# Mutating a nanobody against a gammaproteobacterial adhesin

Target adhesin sequence: MRMIFTFIFLLPALALADTTTYLCNYGSYSDQEGNHKVKNKFELNFIVDKDTSKSYLLGNNGSSEVKLFESSDQLAFIEITATGNLMTTAIDSKFNSVHSRNSIMFGEMLPSQYYGKCEVK

Starting nanobody, numbered sequentially along the chain: QVQLVESGGGLVQPGGSLRLSCVDSRSNFGNYDKNWYRQAPGKERELVAALLTSGRALYADSVKGRFTISRDNAKNTVYLQMRDLKPEDTAVYYCNLEDAYTLRLVPWGQGTQVTVSS

This is the structural model for those sequences.
């Protein structure tokens, strides 16, 4: 009679996540044709998970990991997408925010820089 | 579990027309940029048409005036109307959607073959 030893891995108990959400609303943007008002609500949700030191930008269906750079007076979120789009988001100590996107499509530069404010949730 | 389904391809003579369709089961269809790509054998996938959430349509020079991108949000469908087809338009055509918040593409569908030959 052979005894089979089953190793039971004790999973760590799930700890409560220490997360901060920055909810940023942008009312205007600039591109190569000038300044514009945002026609539809443009709201970006950034989640900072302090337990894992990872940050995310929420999408329509799921999220994307973004890199966070913190200083005493500023947050910056940075992502380079798989298609080569560079996105940057800055939030100052008064929660003003600038979100920038640069895309190239059919040889045409499609830059945009959004201006708004964030709330901490 | 989102899956794009392309259809409407086939064999057509030069100068002919086809309308491609792409269905997406997601409910928030308007928060994506809509794109059509194509890939000929041995070549990289290339963007041929884009419909931005602003409503602006953009096209590759090789298809301008011949292809029209459009959408029907009630049916979660994006279209590519192709006219005056040429042998160099022969490719597998793929739709894709770019998340307007994250700029990420959704997973690719299987595509639909378009063959332009006499």
């Amino acid at each position: 009679m052979r005894m089979i030893f089953t190793f039971i891995f004790l999973l760590p108990a799930l700890a409560l996540a220490d997360t901060t959400t920055y909810l940023c609303n942008y009312g205007s943007y600039s591109d190569q044709e000038g300044n514009h008002k945002v026609k539809n609500k443009f709201e970006l949700n950034f989640i900072v998970d302090k337990d894992t030191s990872k940050s995310y930008l929420l999408g329509n269906n799921g999220s994307s990991e973004v890199k966070l750079f913190e200083s005493s007076d500023q947050l910056a979120f940075i992502e380079i997408t798989a298609t080569g789009n560079l996105m940057t988001t800055a939030i100052d100590s008064k929660f003003n925010s600038v979100h920038s996107r640069n895309s190239i499509m059919f040889g045409e530069m499609l830059p945009s820089q959004y201006y708004g404010k964030c709330e901490v949730k | 579990q989102v899956q794009l389904v392309e259809s409407g391809g086939g064999l057509v003579q030069p100068g002919g027309s086809l309308r491609l369709s792409c269905v997406d089961s997601r409910s928030n269809f308007g928060n994506y940029d809509k794109n059509w790509y194509r890939q000929a054998p041995g070549k990289e996938r290339e963007l041929v048409a884009a419909l931005l959430t602003s409503g602006r349509a953009l096209y590759a020079d090789s298809v301008k005036g011949r292809f029209t991108i459009s959408r029907d949000n009630a049916k979660n469908t994006v279209y590519l109307q192709m006219r005056d087809l040429k042998p160099e338009d022969t490719a597998v055509y793929y739709c894709n959607l770019e998340d307007a918040y994250t700029l990420r593409l959704v997973p690719w569908g299987q595509g639909t073959q378009v063959t332009v030959s006499s």

All structures and effects described here came from computational predictions of the complex, and none was measured.

## Step 1: D33W

The CDR1 mutation D33W was predicted to be beneficial and gave the new working design. The aspartate had no stable target contact, whereas the tryptophan lay against target strand residues S103 and M105. Covering the methionine with a large ring probably outweighed the contacts lost around target G59 and N60.

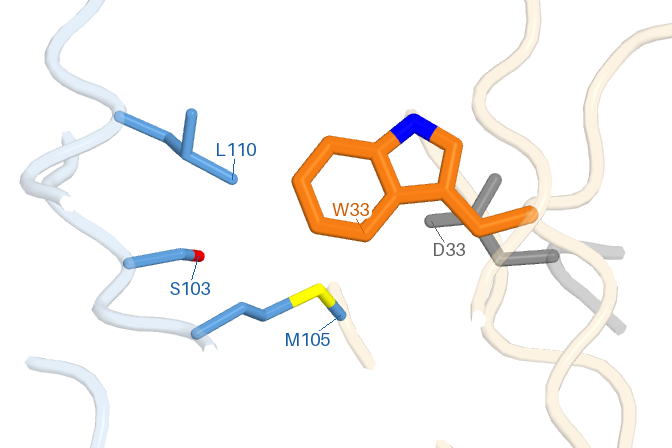
D33W beside target S103, M105 and L110, with the old side chain gray, the new one orange and target residues blue. Each close-up shows one of several predicted models, with close polar atoms joined by dashes; the discussion ignores those that don't recur across predictions.

## Step 2: L58M/Y101R

With L58M/Y101R, the modelled interface improved, and both mutations were kept. In CDR2, M58 retained the leucine's contacts with target M105 and F106 and also reached E108.

In CDR3, the arginine preserved the tyrosine's hydrogen bond to the target K41 backbone and its packing against F42, while adding contact with Y114. Its backbone hydrogen bond moved from the target's own R101 to H99. This step alone could not apportion the benefit between the mutations.

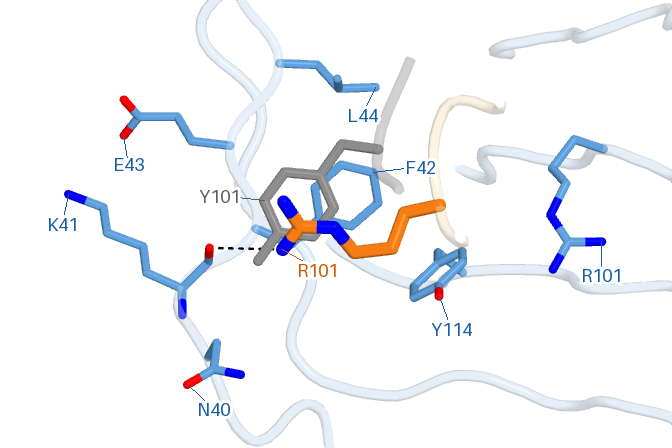
Y101R with target residues including K41, F42, R101 and Y114.

## Step 3: R56F/L105G

Predicted affinity decreased with R56F/L105G, so the pair was discarded. In CDR2, R56 had formed a salt bridge with target E108, and the uncharged phenylalanine found no lasting partner. In CDR3, L105 had only grazed target T83, a contact that glycine lost. The missing salt bridge seemed the likelier cause, although glycine may also have loosened the loop.

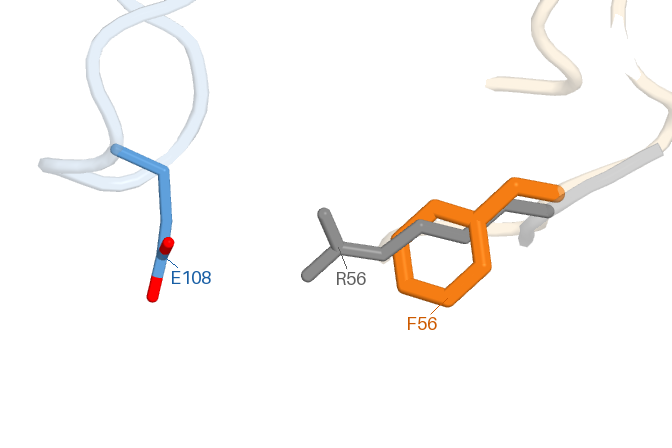
R56F beside target E108.

## Step 4: L103W

L103W in CDR3 was predicted to be strongly deleterious and was rejected. The leucine had rested against target N85, R101 and S103. Tryptophan kept these partners and added T81 and M87, but binder W33 lost its contacts with target R101 and S103. The larger ring may have gained its surface at a neighbour's expense.

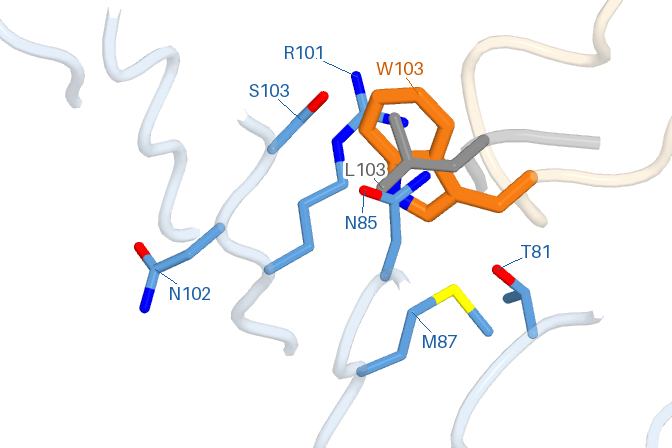
L103W among target T81, N85, M87, R101, N102 and S103.

## Step 5: N35F

The modelled interface deteriorated sharply with N35F, and the working design stayed as it was. This CDR1 asparagine had only brushed target M105. Phenylalanine packed against the methionine, but binder L47 and A50 both lost contact with it, suggesting that the ring crowded an already well-covered site.

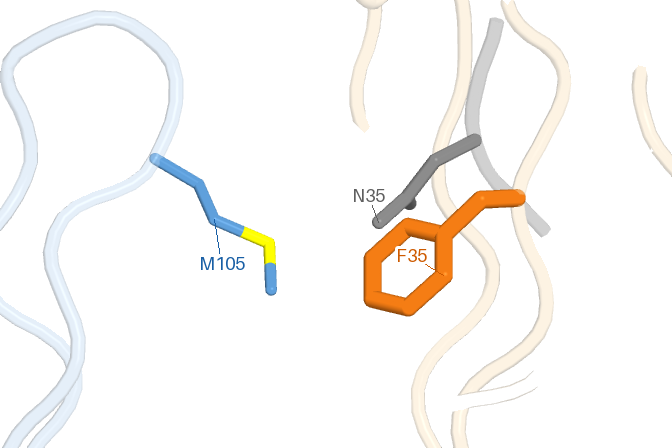
N35F next to target M105.

## Step 6: Y59D/R101G

Predicted binding was greatly reduced by Y59D/R101G, and neither mutation was kept. CDR2 position 59 made only marginal contact with target F106 as either residue. Glycine at binder position 101 gave up the hydrogen bond to target K41 and the packing against F42 and Y114, and its backbone bonded to target R101 instead of H99. These losses pointed toward the glycine without excluding an effect of Y59D.

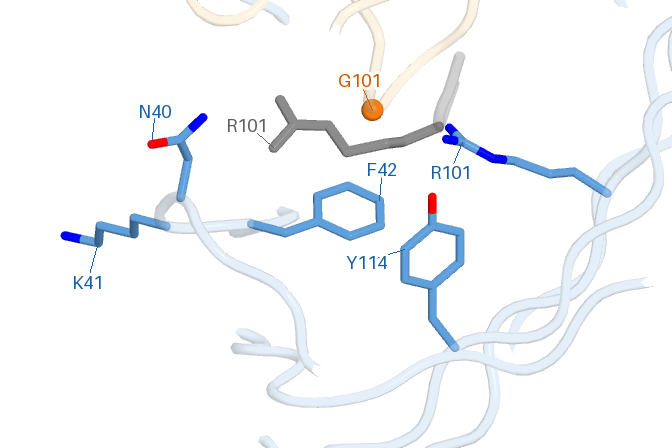
R101G with target N40, K41, F42, R101 and Y114.

## Step 7: R101G

On its own, R101G also caused a large decrease in predicted affinity and was dropped. The contacts with target K41, F42 and Y114 again disappeared, and binder N31 lost its hold on target N40. Removing the arginine side chain was therefore enough for a large loss without Y59D.

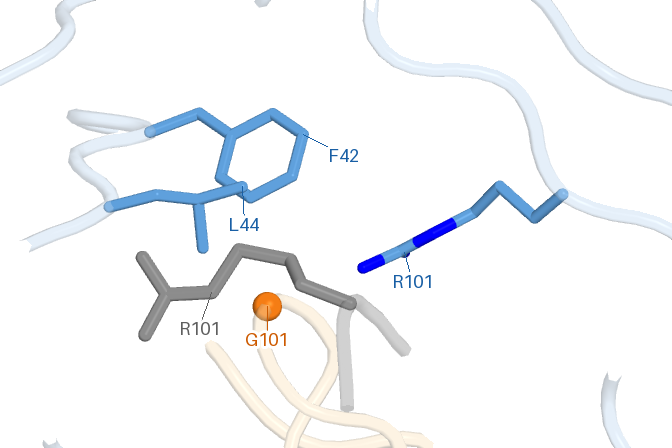
R101G near target F42, L44 and R101, with the old binder laid onto the new pose.

## Step 8: L52F

The CDR2 mutation L52F was predicted to be deleterious, so leucine stayed. Phenylalanine maintained the leucine's contact with target L110 and extended to M105, while binder A50 and M58 lost contact with that methionine. As with N35F, an added ring appeared to displace existing packing.

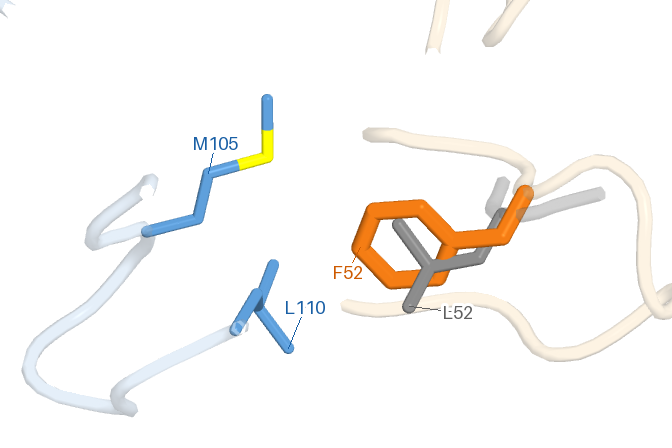
L52F beside target M105 and L110.

## Step 9: P107L

P107L reduced predicted binding and was set aside. Proline and leucine at this CDR3 position both lay at the fringe of target N61, so the contacts did not explain the result. Proline's rigid backbone may have helped to shape the loop.

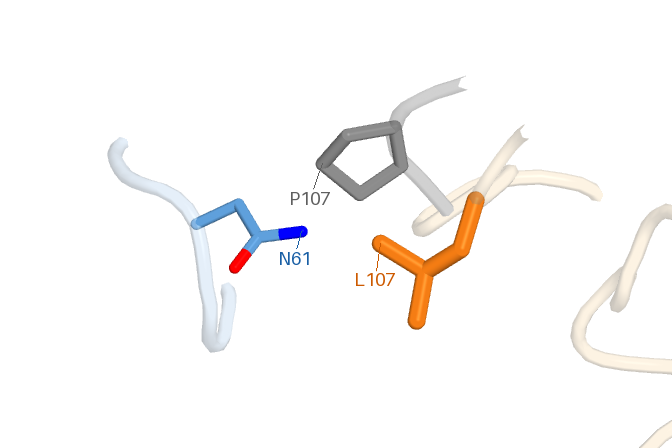
P107L near target N61.

## Step 10: L52D

With L52D, the modelled interface deteriorated severely, and the mutation was rejected. The variant could not be placed reliably on the target, leaving its contacts unknown. Leucine had packed against target L110, a nonpolar surface that would be expected to offer a charged aspartate little compensation for shedding water.

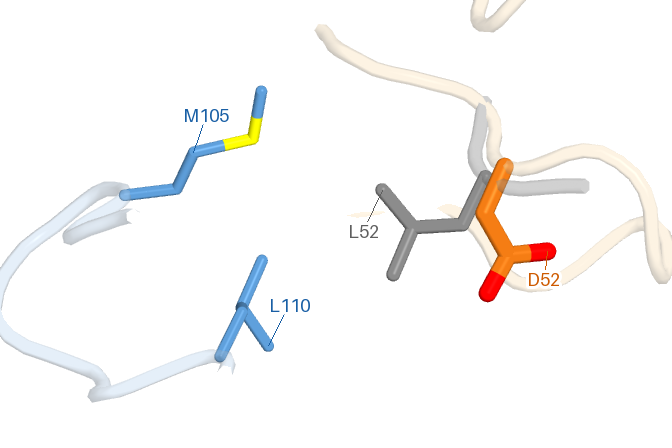
L52D near target M105 and L110, with the variant laid onto the earlier design's pose.

## Step 11: R101Y

Predicted affinity decreased with the reversion R101Y, and arginine was retained. Tyrosine still bonded to the target K41 backbone and packed against F42, but it lacked the Y114 contact, and its backbone bond returned from target H99 to R101. Because binder M58 was still present, this comparison isolated an advantage for the arginine introduced in step 2.

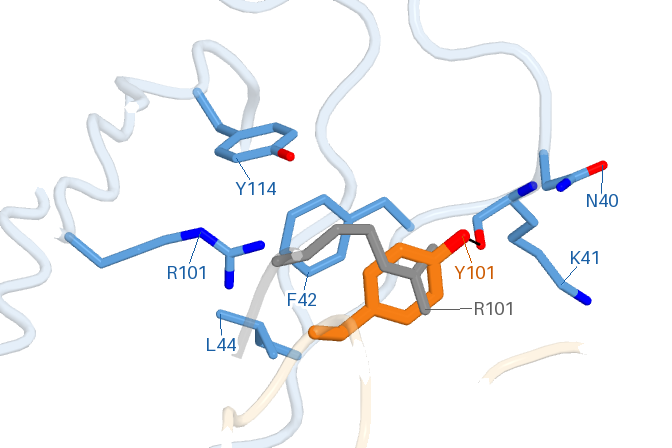
R101Y with target N40, K41, F42, L44, R101 and Y114.

## Step 12: N31D/L52W

The pair N31D/L52W was predicted to be highly deleterious and was not carried forward. In CDR1, N31 had hydrogen-bonded to and packed against target N40, whereas D31 had no consistent partner. W52 still touched target L110, but binder W33 lost target R101, S103 and L110. Competition between the two tryptophans was plausible, although this step did not separate the mutations.

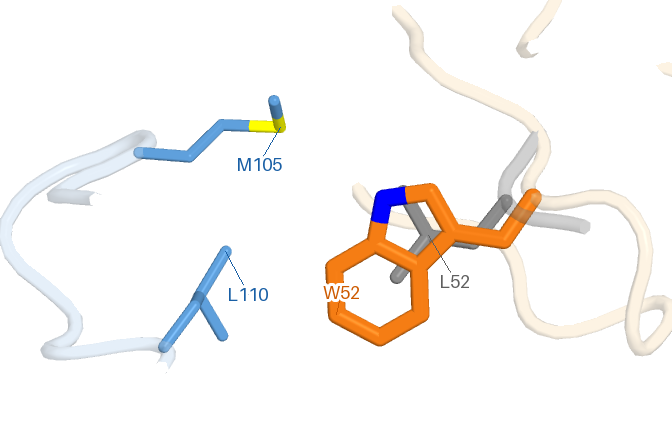
L52W near target M105 and L110, with the old binder laid onto the new pose.

## Step 13: N31D/A100S

Predicted binding was improved by N31D/A100S, and both mutations entered the working design. Here D31 kept the hydrogen bond and packing with target N40, while S100 in CDR3 preserved the alanine's backbone hydrogen bond to target R101. The unchanged contacts left the gain unexplained, and neither mutation could be credited alone. D31 was at least compatible with the interface, which made L52W the stronger suspect in step 12.

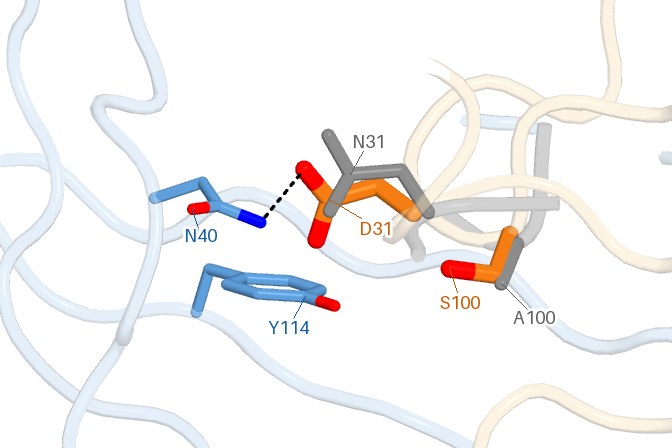
N31D and A100S with target N40 and Y114.

## Step 14: W33Y/Y59K

W33Y/Y59K was predicted to be roughly neutral, and the working design was left unchanged. Tryptophan had covered target R101, S103, M105 and L110. Tyrosine kept only the M105 packing but formed a hydrogen bond to target R101, possibly compensating for its smaller ring. Binder position 59 remained in glancing contact with target F106.

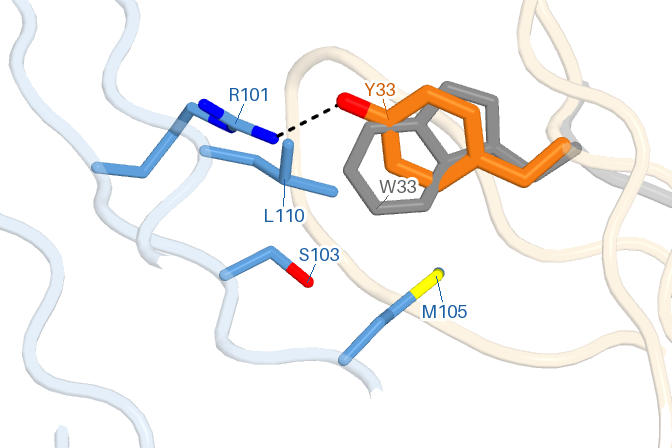
W33Y with target R101, S103, M105 and L110.

## Step 15: R101M

Predicted affinity decreased steeply with R101M, which was discarded. Methionine reproduced the arginine's packing against target F42 and Y114 and its backbone bond to H99, but could not donate a side-chain hydrogen bond to the K41 backbone.

An important role for that bond would fit every residue tried here. Arginine and tyrosine both made it, and exchanging one for the other cost less than introducing glycine or methionine, which lacked it.

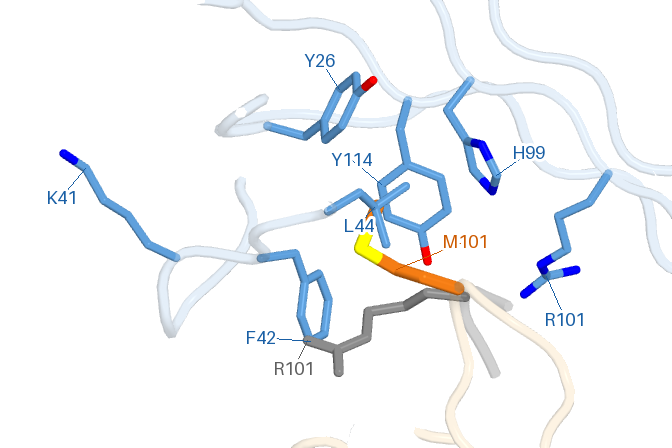
R101M with target residues including K41, F42, H99 and Y114.

## Step 16: L103Q/P107N

The modelled interface deteriorated with L103Q/P107N, and the pair was rejected. Glutamine kept the leucine's contacts with target N85 and R101, added T81 and hydrogen-bonded to S103. N107, like the proline, scarcely reached target N61. Burying a polar amide may have cost more than the new bond returned, but losing the proline could also have been responsible, as step 9 suggested.

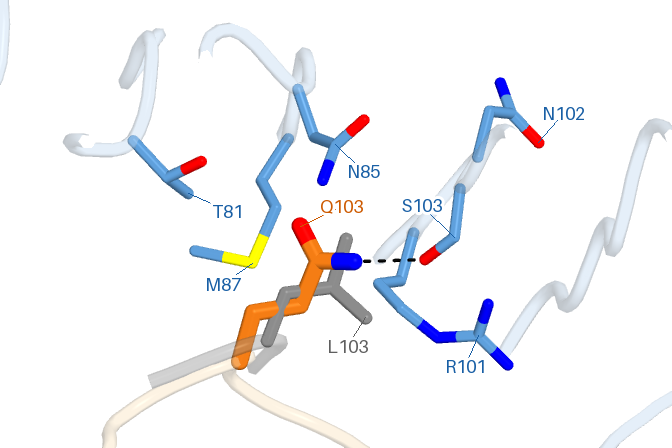
L103Q among target T81, N85, M87, R101, N102 and S103.

## The final design: D33W/L58M/Y101R/N31D/A100S

The best design came from step 13 and carried forward the mutations of steps 1 and 2. Its predicted binding was greatly improved over the starting nanobody, and its interface was modelled with confidence.

Final sequence: QVQLVESGGGLVQPGGSLRLSCVDSRSNFGDYWKNWYRQAPGKERELVAALLTSGRAMYADSVKGRFTISRDNAKNTVYLQMRDLKPEDTAVYYCNLEDSRTLRLVPWGQGTQVTVSS

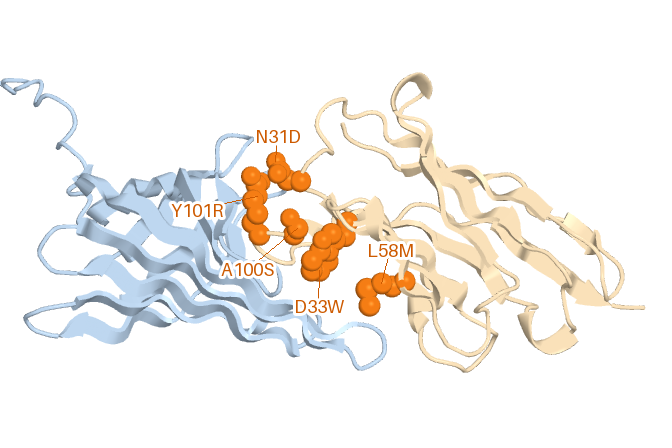
The whole final complex, with the target pale blue, the binder pale orange and side chains that differ from the start as orange spheres.

## What the predictions favored against this target

In CDR3, the predictions favored arginine at position 101, combining packing against target F42 and Y114 with a hydrogen bond to the K41 backbone. A medium-sized leucine suited binder position 103, against target N85, R101 and S103. Binder R104, which was never mutated, contributed a salt bridge to target E79 and a hydrogen bond to S64.

Around the target's hydrophobic M105, F106 and L110, the preferred binder had an aromatic residue at 33 and leucine at 52, with L47, A50, M58 and A60 completing the packing. Among the polar contacts, the best model paired binder R56 with target E108, and either aspartate or asparagine at binder position 31 could hydrogen-bond to target N40.

The predictions disfavored large rings at binder positions 35, 52 and 103, aspartate at 52, loss of the side-chain hydrogen-bond donor at 101, and replacement of P107. Added bulk repeatedly made new contacts while neighbouring residues lost theirs, so the models favored filling open space, as at position 33, over crowding surfaces that were already covered.